# Nanobody design against a HotDog ACOT-type domain-containing protein

Target, a HotDog ACOT-type domain-containing protein from a Gammaproteobacteria bacterium: MNTPTSLPKDRQPTIRVLPMPADTNAAGDVFGGWLMSQVDIAGSIEAHRYTNTRVVTIAVQEFLFLNPVFIGDLVSLYTEIVHVGNTSIRIKIEGYAQRQRGSEETHKVTEAQITYVAIDEERRPCSIKPTINKT

Starting nanobody, numbered sequentially along the chain: EVQLVESGGGLVQAGESLRLSCAASGSTSNILLMGWYRQPPGKQREGVAAINVNDNTNYAESVKGRFAISKANAKNTVYLQMNSLRPEDTAVYYCKVYVRSRYYWGQGTQVTVSS

A model of the two together, with the target as the first chain:
């Protein structure tokens, strides 16, 4: 069990979400697959925000389950770009759970790095270019 | 937090040049995108030019061939060289950066091009 912590300061989460009962086993533990899906969604949002293009997940460099997630947790996922290639982008995702929707302790539950590729309408990799149309 | 300060604006005659600068300070590790936007009088803000961490650039069609964006990473500063200025380029110019998963905006600098 990791030491309780706080949410990252001066950062907004990319996703804040509550697990549903359908996302748990009989004991109320949230499935790791649910967390993995939320992490991937968060990474893809960050990648799309930066590239302004459709992205697809191509690789997971690592995925750590640091603490369990339980029903009643408020899960916040924070994203950061760690590498920008010609067509690819690697995102670091860190996840935190606030127990009982924030009335109890906060724990770091996951850390991951995922690589996305920008694709065109033909699903072909395309160059990542800086956007100028977003205000 | 991140603060952006634009400079280099002013009043110039059509056909002349100006160079805008924007210095970023604060939590500026890993700036991934720097760009310039402008708001002409009575109009909506529009994109002008951007440069990313890989030095790829993008320009609005109205400024291609006349404006050049560049950056100095050691100074966390982005530049806009504006050549062959036209009265239509009159606007408040804002810099914008992407860092720490957020966009930040400067306060703006006025560029006025008289005929």
């Amino acid at each position: 069990m990791n030491t309780p912590t706080s949410l990252p300061k001066d950062r907004q989460p990319t996703i804040r979400v509550l697990p549903m009962p359908a996302d748990t086993n009989a004991a109320g533990d949230v499935f790791g697959g649910w967390l993995m899906s939320q992490v991937d969604i968060a990474g893809s949002i960050e990648a799309h925000r930066y590239t302004n293009t459709r992205v697809v997940t191509i690789a997971v460099q690592e995925f750590l389950f640091l603490n369990p997630v339980f029903i009643g947790d408020l899960v916040s996922l924070y994203t950061e770009i760690v590498h920008v290639g010609n067509t690819s982008i690697r995102i670091k995702i860190e996840g935190y759970a606030q127990r009982q929707r924030g009335s109890e302790e906060t724990h770091k539950v996951t850390e991951a790095q995922i690589t996305y590729v920008a694709i065109d309408e033909e699903r072909r990799p395309c160059s990542i270019k800086p956007t100028i149309n977003k205000t | 937090e991140v603060q952006l300060v634009e400079s280099g604006g002013g009043l110039v005659q059509a056909g002349e040049s100006l160079r805008l600068s924007c210095a970023a300070s604060g939590s500026t590790s890993n700036i991934l995108l720097m760009g310039w936007y402008r708001q002409p009088p009575g109009k909506q803000r529009e994109g002008v030019a951007a440069i990313n961490v890989n030095d790829n650039t993008n320009y609005a069609e109205s400024v291609k061939g006349r404006f050049a964006i560049s950056k100095a990473n050691a100074k966390n500063t982005v530049y806009l060289q504006m050549n062959s200025l036209r009265p239509e380029d009159t606007a408040v110019y804002y810099c914008k950066v992407y860092v720490r998963s957020r966009y930040y905006w400067g306060q703006g600098t006025q560029v006025t091009v008289s005929s």

Every structure and effect on binding described here was predicted by computation rather than measured.

## Step 1. L32G and L33R

The first step changed two neighbours in the binder's CDR1. Leu32 had rested against target Tyr50 and Ile81, with a hydrogen bond from its backbone to Tyr50, while Leu33 had touched target Pro130. The pair was predicted to impair binding severely, and the starting nanobody remained the working design.

No reliable bound arrangement emerged. Losing adjacent hydrophobic side chains may have undermined this part of the interface, but the effects of the two changes could not be separated.

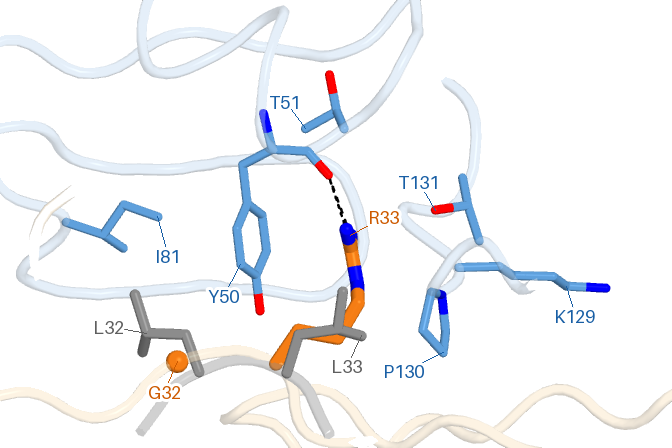
L32G and L33R, with old side chains in gray, new ones in orange and target residues, including Tyr50, Ile81 and Pro130, in blue. In every panel, a dashed line is a polar contact in that particular model; the description keeps to bonds found in a majority of the models.

## Step 2. T28I

Thr28, a CDR1 residue with no lasting contact to the target, became the more hydrophobic isoleucine. Predicted affinity increased, and T28I entered the working design.

Ile28 had no persistent partner on the target either, so the contacts did not explain the gain. An indirect effect on the shape of the loop was one possibility.

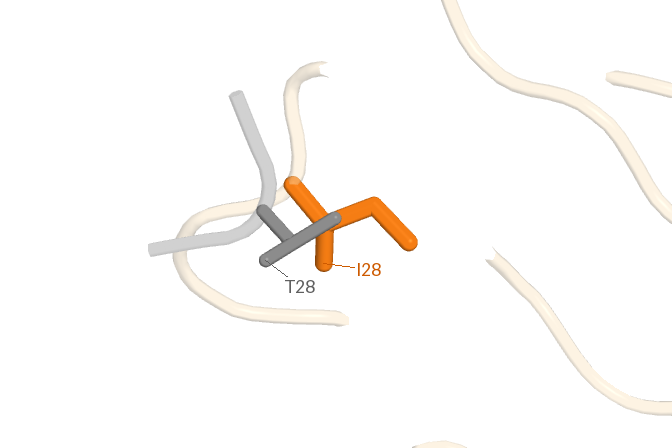
T28I, with no target residue near enough to be drawn.

## Step 3. L32A

Binder Leu32, which lay against target Tyr50 and Ile81, was shortened to alanine. This was expected to hurt binding and was not kept.

Ala32 still touched both residues and retained the backbone hydrogen bond to Tyr50, but a methyl group probably filled the space less well. Among other shifts, binder Tyr98 lost contact with target Arg49, and binder Glu1 approached the like charge of target Asp10.

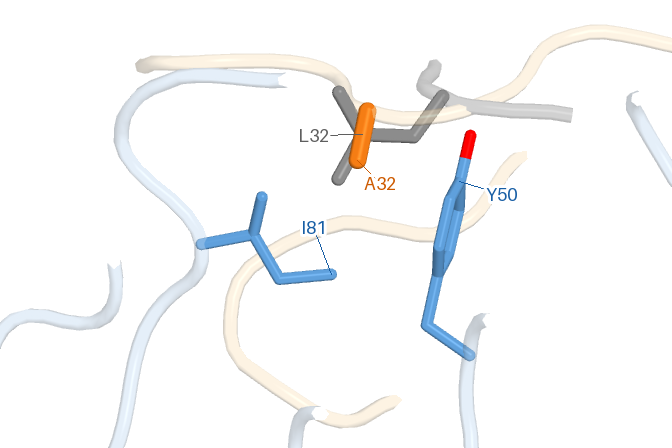
L32A beside target Tyr50 and Ile81.

## Step 4. S101L

In CDR3, leucine replaced Ser101. The serine had formed hydrogen bonds to target Glu46 and the backbone of target Thr79, and its own backbone had bonded to target Arg49. Predicted affinity decreased sharply, so serine stayed.

The variant could not be placed on the target with confidence. Leucine has no hydroxyl group and needs more room, which probably made it a poor match for this polar spot.

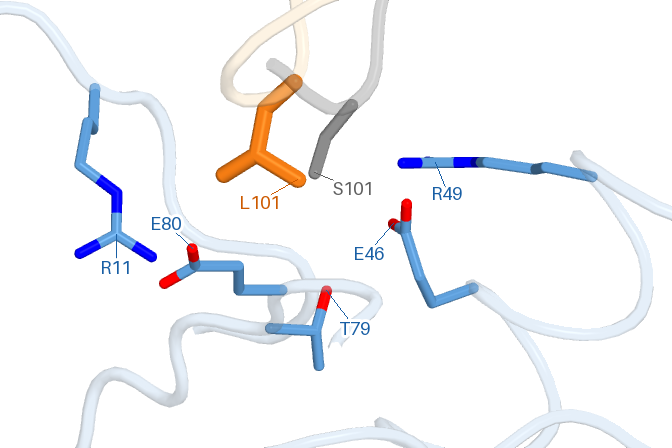
S101L among target Arg11, Glu46, Arg49, Thr79 and Glu80.

## Step 5. N52L

Asn52 in CDR2, whose side chain had met target Pro130, was exchanged for leucine. The change was predicted to improve binding and joined T28I in the working design.

Leu52 reached target Tyr50, Ile128 and Lys129 as well as Pro130. Their rings and aliphatic chains likely suited a nonpolar side chain better than an amide. Nearby, binder Asn56 gained a hydrogen bond to target Asn86, and binder Asn54 traded its bond to the backbone of target Val84 for one to that of Ile128. Binder Leu33 and Tyr37 lost their contacts with target Pro130 and Ile132, respectively.

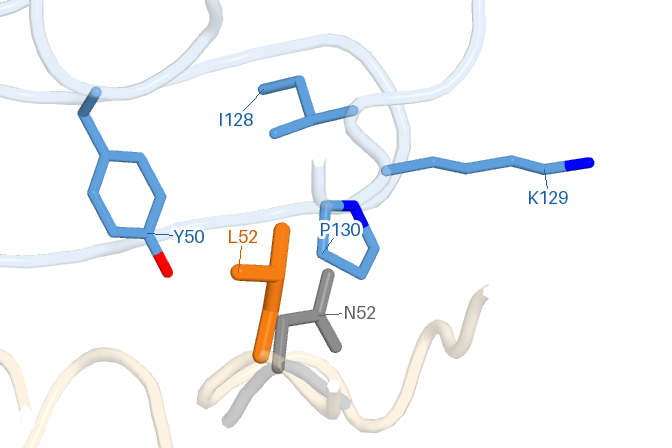
N52L with target Tyr50, Ile128, Lys129 and Pro130.

## Step 6. T57I

Isoleucine took the place of CDR2 Thr57, which had only grazed target Lys129 and Pro130. Predicted affinity was essentially unchanged, and the working design kept threonine.

Ile57 made just a glancing contact with Pro130. The position appeared too peripheral for the swap of a hydroxyl for a nonpolar group to matter much.

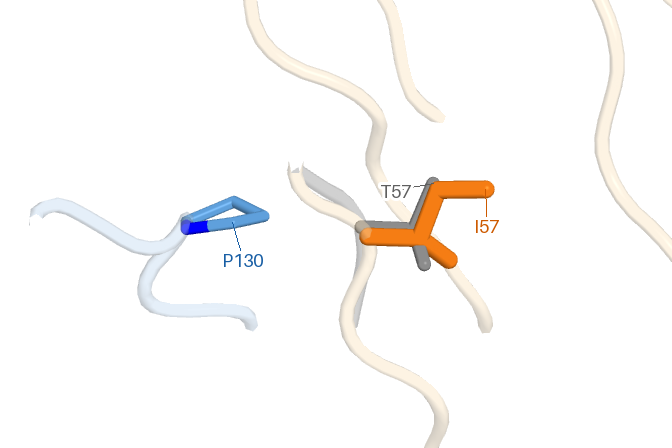
T57I near target Pro130.

## Step 7. L32G

Binder Leu32 became glycine, this time alone, removing the side chain that had leaned on target Tyr50 and Ile81. Predicted affinity decreased, and the change was dropped.

Gly32 preserved the backbone hydrogen bond to Tyr50 but lost the packing against both residues. Binder Tyr98 picked up a contact with target Ile81, while binder Asn56 lost its bond to target Asn86. As with alanine, the backbone bond seemed insufficient without leucine's hydrophobic bulk.

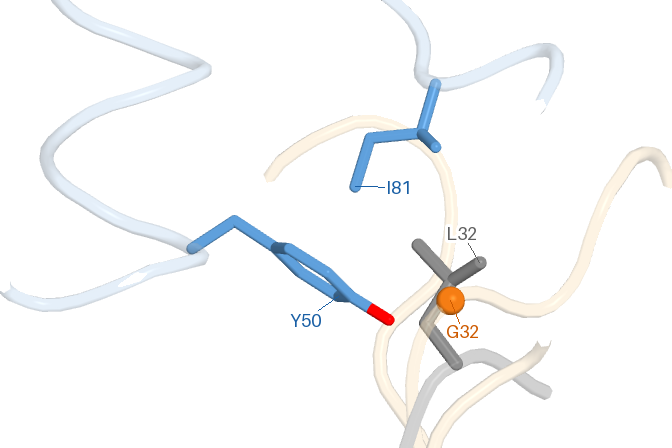
L32G next to target Tyr50 and Ile81.

## Step 8. N30D

Asn30 in CDR1 had brushed target Ile81. It was changed to aspartate, which has a similar shape but a negative charge. The substitution was predicted to impair binding, so asparagine was retained.

Asp30 had no consistent contact with the target. The loss of so faint a touch hardly explained the result, although the added charge may have been unfavorable.

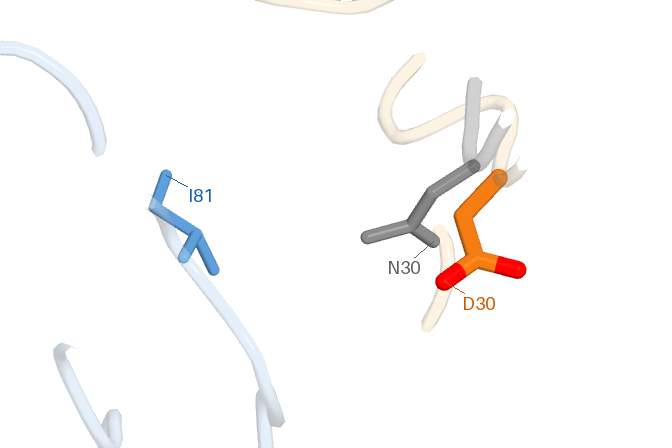
N30D near target Ile81.

## Step 9. L52I

Binder Leu52, nestled among target Tyr50, Ile128, Lys129 and Pro130, was swapped for its isomer isoleucine. The swap was expected to hurt binding, and leucine remained in the working design.

Ile52 touched the same residues, and binder Tyr37 regained contact with target Ile132, but the hydrogen bond from binder Asn56 to target Asn86 disappeared. Isoleucine branches closer to the backbone and may have nudged CDR2, suggesting that shape mattered here as well as hydrophobicity.

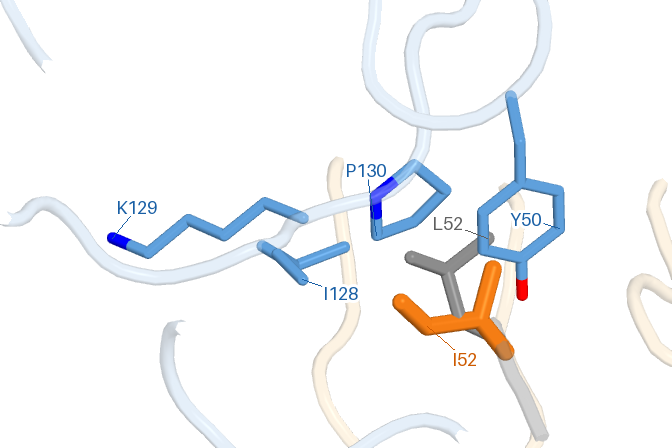
L52I among target Tyr50, Ile128, Lys129 and Pro130.

## Step 10. V53F

Val53 in CDR2 had sat against target Val84 and was enlarged to phenylalanine. A large decrease in predicted affinity followed, and valine was kept.

There was no dependable model of the complex from which to read new contacts. The aromatic ring was plausibly too big for a position where CDR2 ran close to the target.

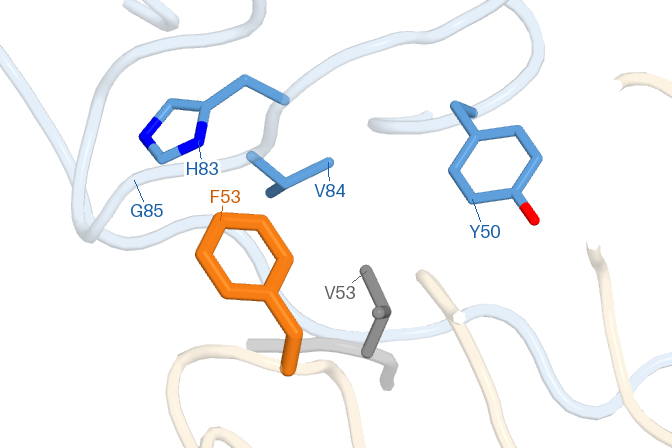
V53F with target Tyr50, His83, Val84 and Gly85.

## Step 11. N56S

Serine replaced CDR2 Asn56, which had hydrogen-bonded to target Asn86 and the backbone of target Ile128 while lying along target Lys129. This was predicted to impair binding and was not carried forward.

Ser56 held on to the Ile128 backbone but lost the other interactions, and binder Asn54 lost its own bond to that backbone. Serine was probably too short to bridge the two target loops as the amide had.

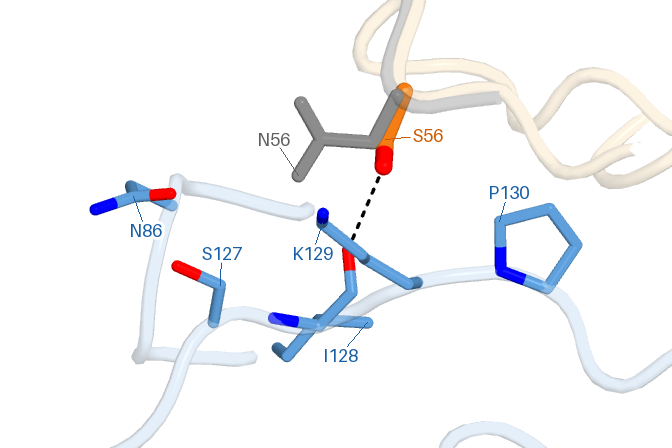
N56S with target Asn86 and the stretch from Ser127 to Pro130.

## Step 12. N56L and Y98E

Binder Asn56, the link to target Asn86 and Ile128, became leucine. In the same step, CDR3 Tyr98, which had rested on target Tyr50, became glutamate. Together they were expected to hurt binding greatly, and neither was adopted.

The binder's position on the target became uncertain. Leucine could not supply the amide's hydrogen bonds, and glutamate may have been repelled by nearby target Glu46. Either change, or both, could have been responsible.

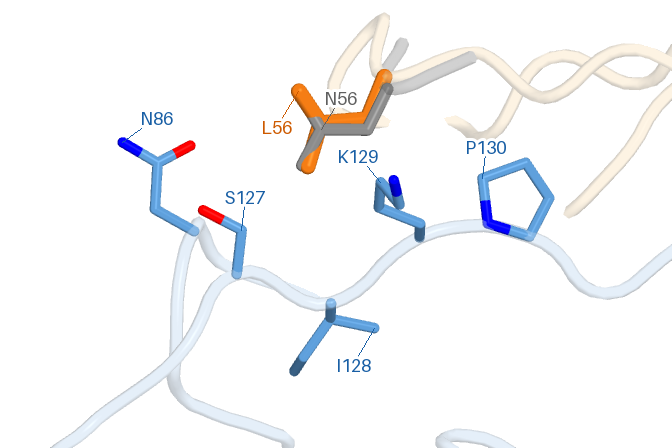
N56L near target Asn86, Ile128 and Lys129.

## Step 13. I51T and N54Q

Two CDR2 residues changed together, Ile51 to threonine and Asn54 to glutamine. Ile51 had only skimmed target Pro130, whereas Asn54 had touched target Val84 and hydrogen-bonded to the target backbone at Gly85 and Ile128. Predicted affinity decreased steeply, leaving the working design as it was.

No convincing complex was obtained. The longer glutamine might have overshot the backbone partners, or threonine might have weakened the loop's hydrophobic support; this step could not distinguish the two.

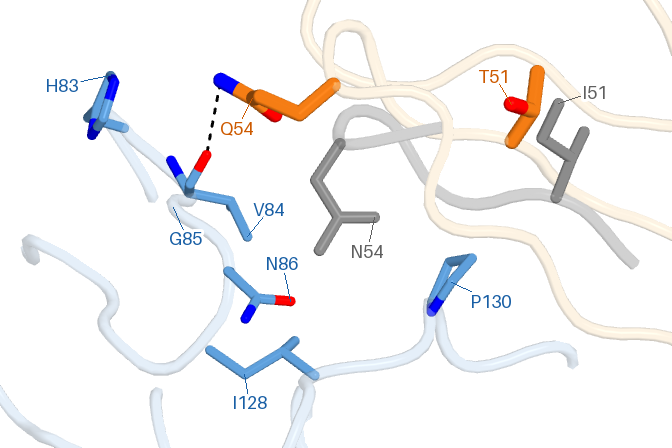
I51T and N54Q with target residues including Val84, Gly85, Ile128 and Pro130.

## Step 14. L32V and A50V

Valine was introduced at both CDR1 Leu32, the partner of target Tyr50 and Ile81, and CDR2 Ala50, which had lain against target Pro130. The combination was predicted to impair binding strongly and was discarded.

The bound geometry could not be established. Valine shortened the side chain at binder position 32 and added bulk at position 50, so a gap, crowding or both may have contributed.

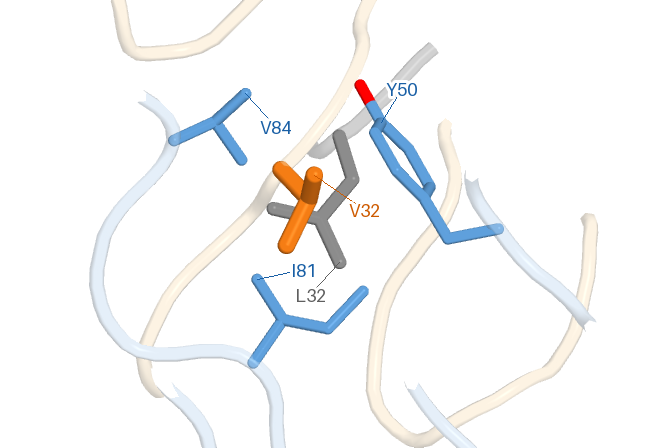
L32V beside target Tyr50, Ile81 and Val84.

## Step 15. T57I and Y98K

T57I was tried again, now with lysine in place of binder Tyr98. Binder Thr57 had made marginal contact with target Lys129 and Pro130, and Tyr98 had leaned on target Tyr50. The pair was expected to help binding, and both changes entered the working design.

Ile57 again only grazed Pro130. Lys98 kept the contact with Tyr50, while binder Ser101 lost its hydrogen bond to target Glu46. Because T57I alone had been neutral on the same background, Y98K was the likely source of the gain. A positive charge near Glu46 may have been favorable, but no salt bridge appeared, and the contacts left the cause open.

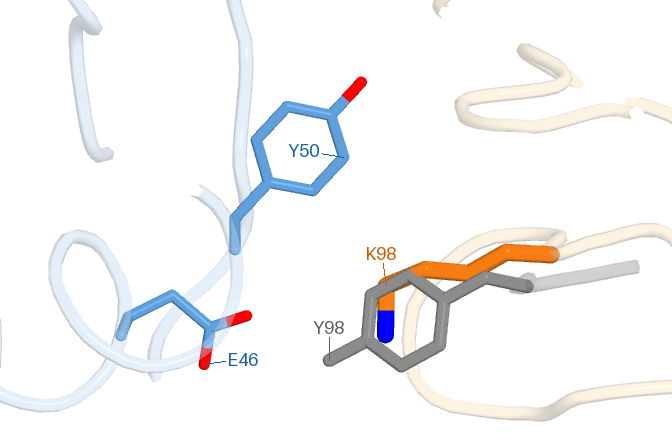
Y98K with target Glu46 and Tyr50.

## Step 16. L32Y and R102Y

Tyrosine replaced both binder Leu32, which had contacted target Tyr50 and Ile81, and CDR3 Arg102, which had hydrogen-bonded to the backbone of target Asp10. Predicted affinity decreased, and neither change was retained.

Tyr32 kept leucine's interactions, reached target Val84 and added a hydrogen bond to the backbone of Ile81. Tyr102 lost the arginine's bond and merely brushed target Asp10, Arg11 and Gln12. That loss may have outweighed the added contacts, or the larger ring at position 32 may have carried a cost of its own.

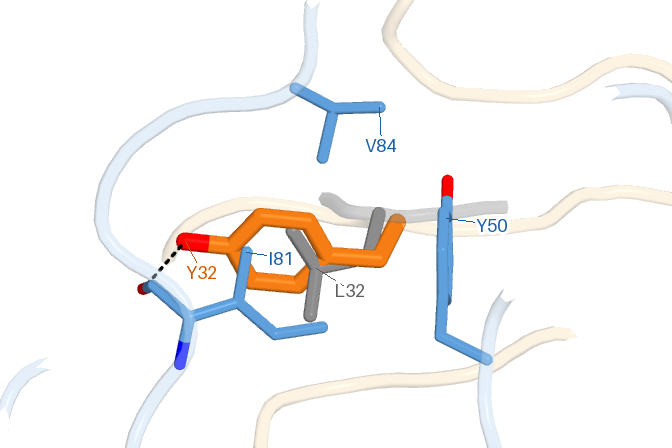
L32Y with target Tyr50, Ile81 and Val84.

## Step 17. L32I

Binder Leu32, with its side chain against target Tyr50 and Ile81 and its backbone bonded to Tyr50, became isoleucine. The change was predicted to impair binding severely, so leucine stayed.

Ile32 still touched both residues, and binder Tyr37 gained contact with target Ile132, but the backbone hydrogen bond to Tyr50 was gone. Branching next to the main chain probably disturbed the geometry of that bond, which glycine, alanine and tyrosine had all preserved.

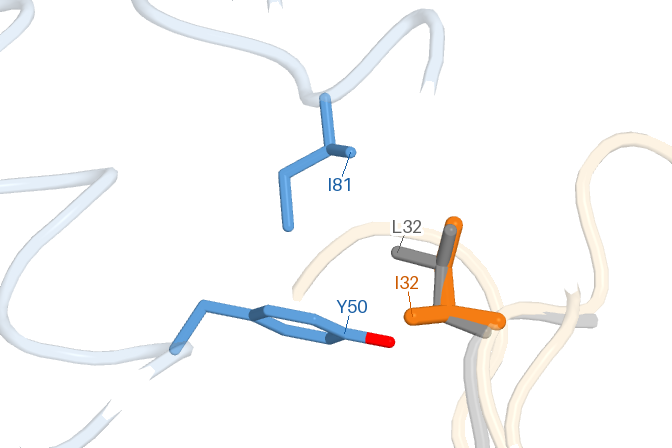
L32I beside target Tyr50 and Ile81.

## The final design and what the target wants

The best design carried T28I, N52L, T57I and Y98K, and its predicted affinity was far higher than that of the starting nanobody. Its interface was modelled with confidence.

Final sequence: EVQLVESGGGLVQAGESLRLSCAASGSISNILLMGWYRQPPGKQREGVAAILVNDNINYAESVKGRFAISKANAKNTVYLQMNSLRPEDTAVYYCKVKVRSRYYWGQGTQVTVSS

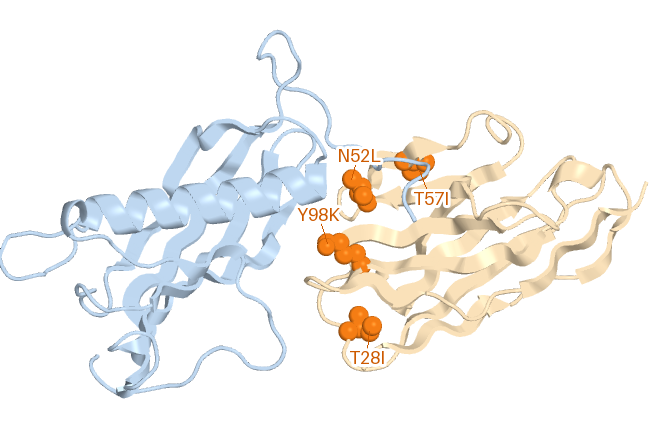
The whole final complex, with the target in pale blue, the binder in pale orange and side chains that differ from the start as orange spheres.

The predictions favored leucine at binder positions 32 and 52, both against target Tyr50. Leu32 combined a backbone hydrogen bond with packing that extended to target Ile81, and Leu52 covered target Ile128 to Pro130. Isoleucine was a poorer fit at both, as were alanine and glycine at position 32.

Elsewhere in CDR2, the favored pattern was compact nonpolar residues, Ala50 and Val53, alongside asparagines at 54, 56 and 58 that hydrogen-bonded to the target's loops. Of these, only Val53 and Asn56 were tested individually. In CDR3, the predictions favored lysine at 98 and serine over leucine at 101, with Arg102 reaching the backbone of target Asp10. Framework Tyr37 and Trp105, never varied, met the target's end at Lys134 and Thr135. Binder Ile28 was preferred without an evident contact, and position 57 accepted threonine or isoleucine.

The changes to avoid, on these predictions, were added bulk at binder positions 53 and 101, branching near the backbone at 32 and 52, shorter side chains at 32 and 56, and aspartate at 30.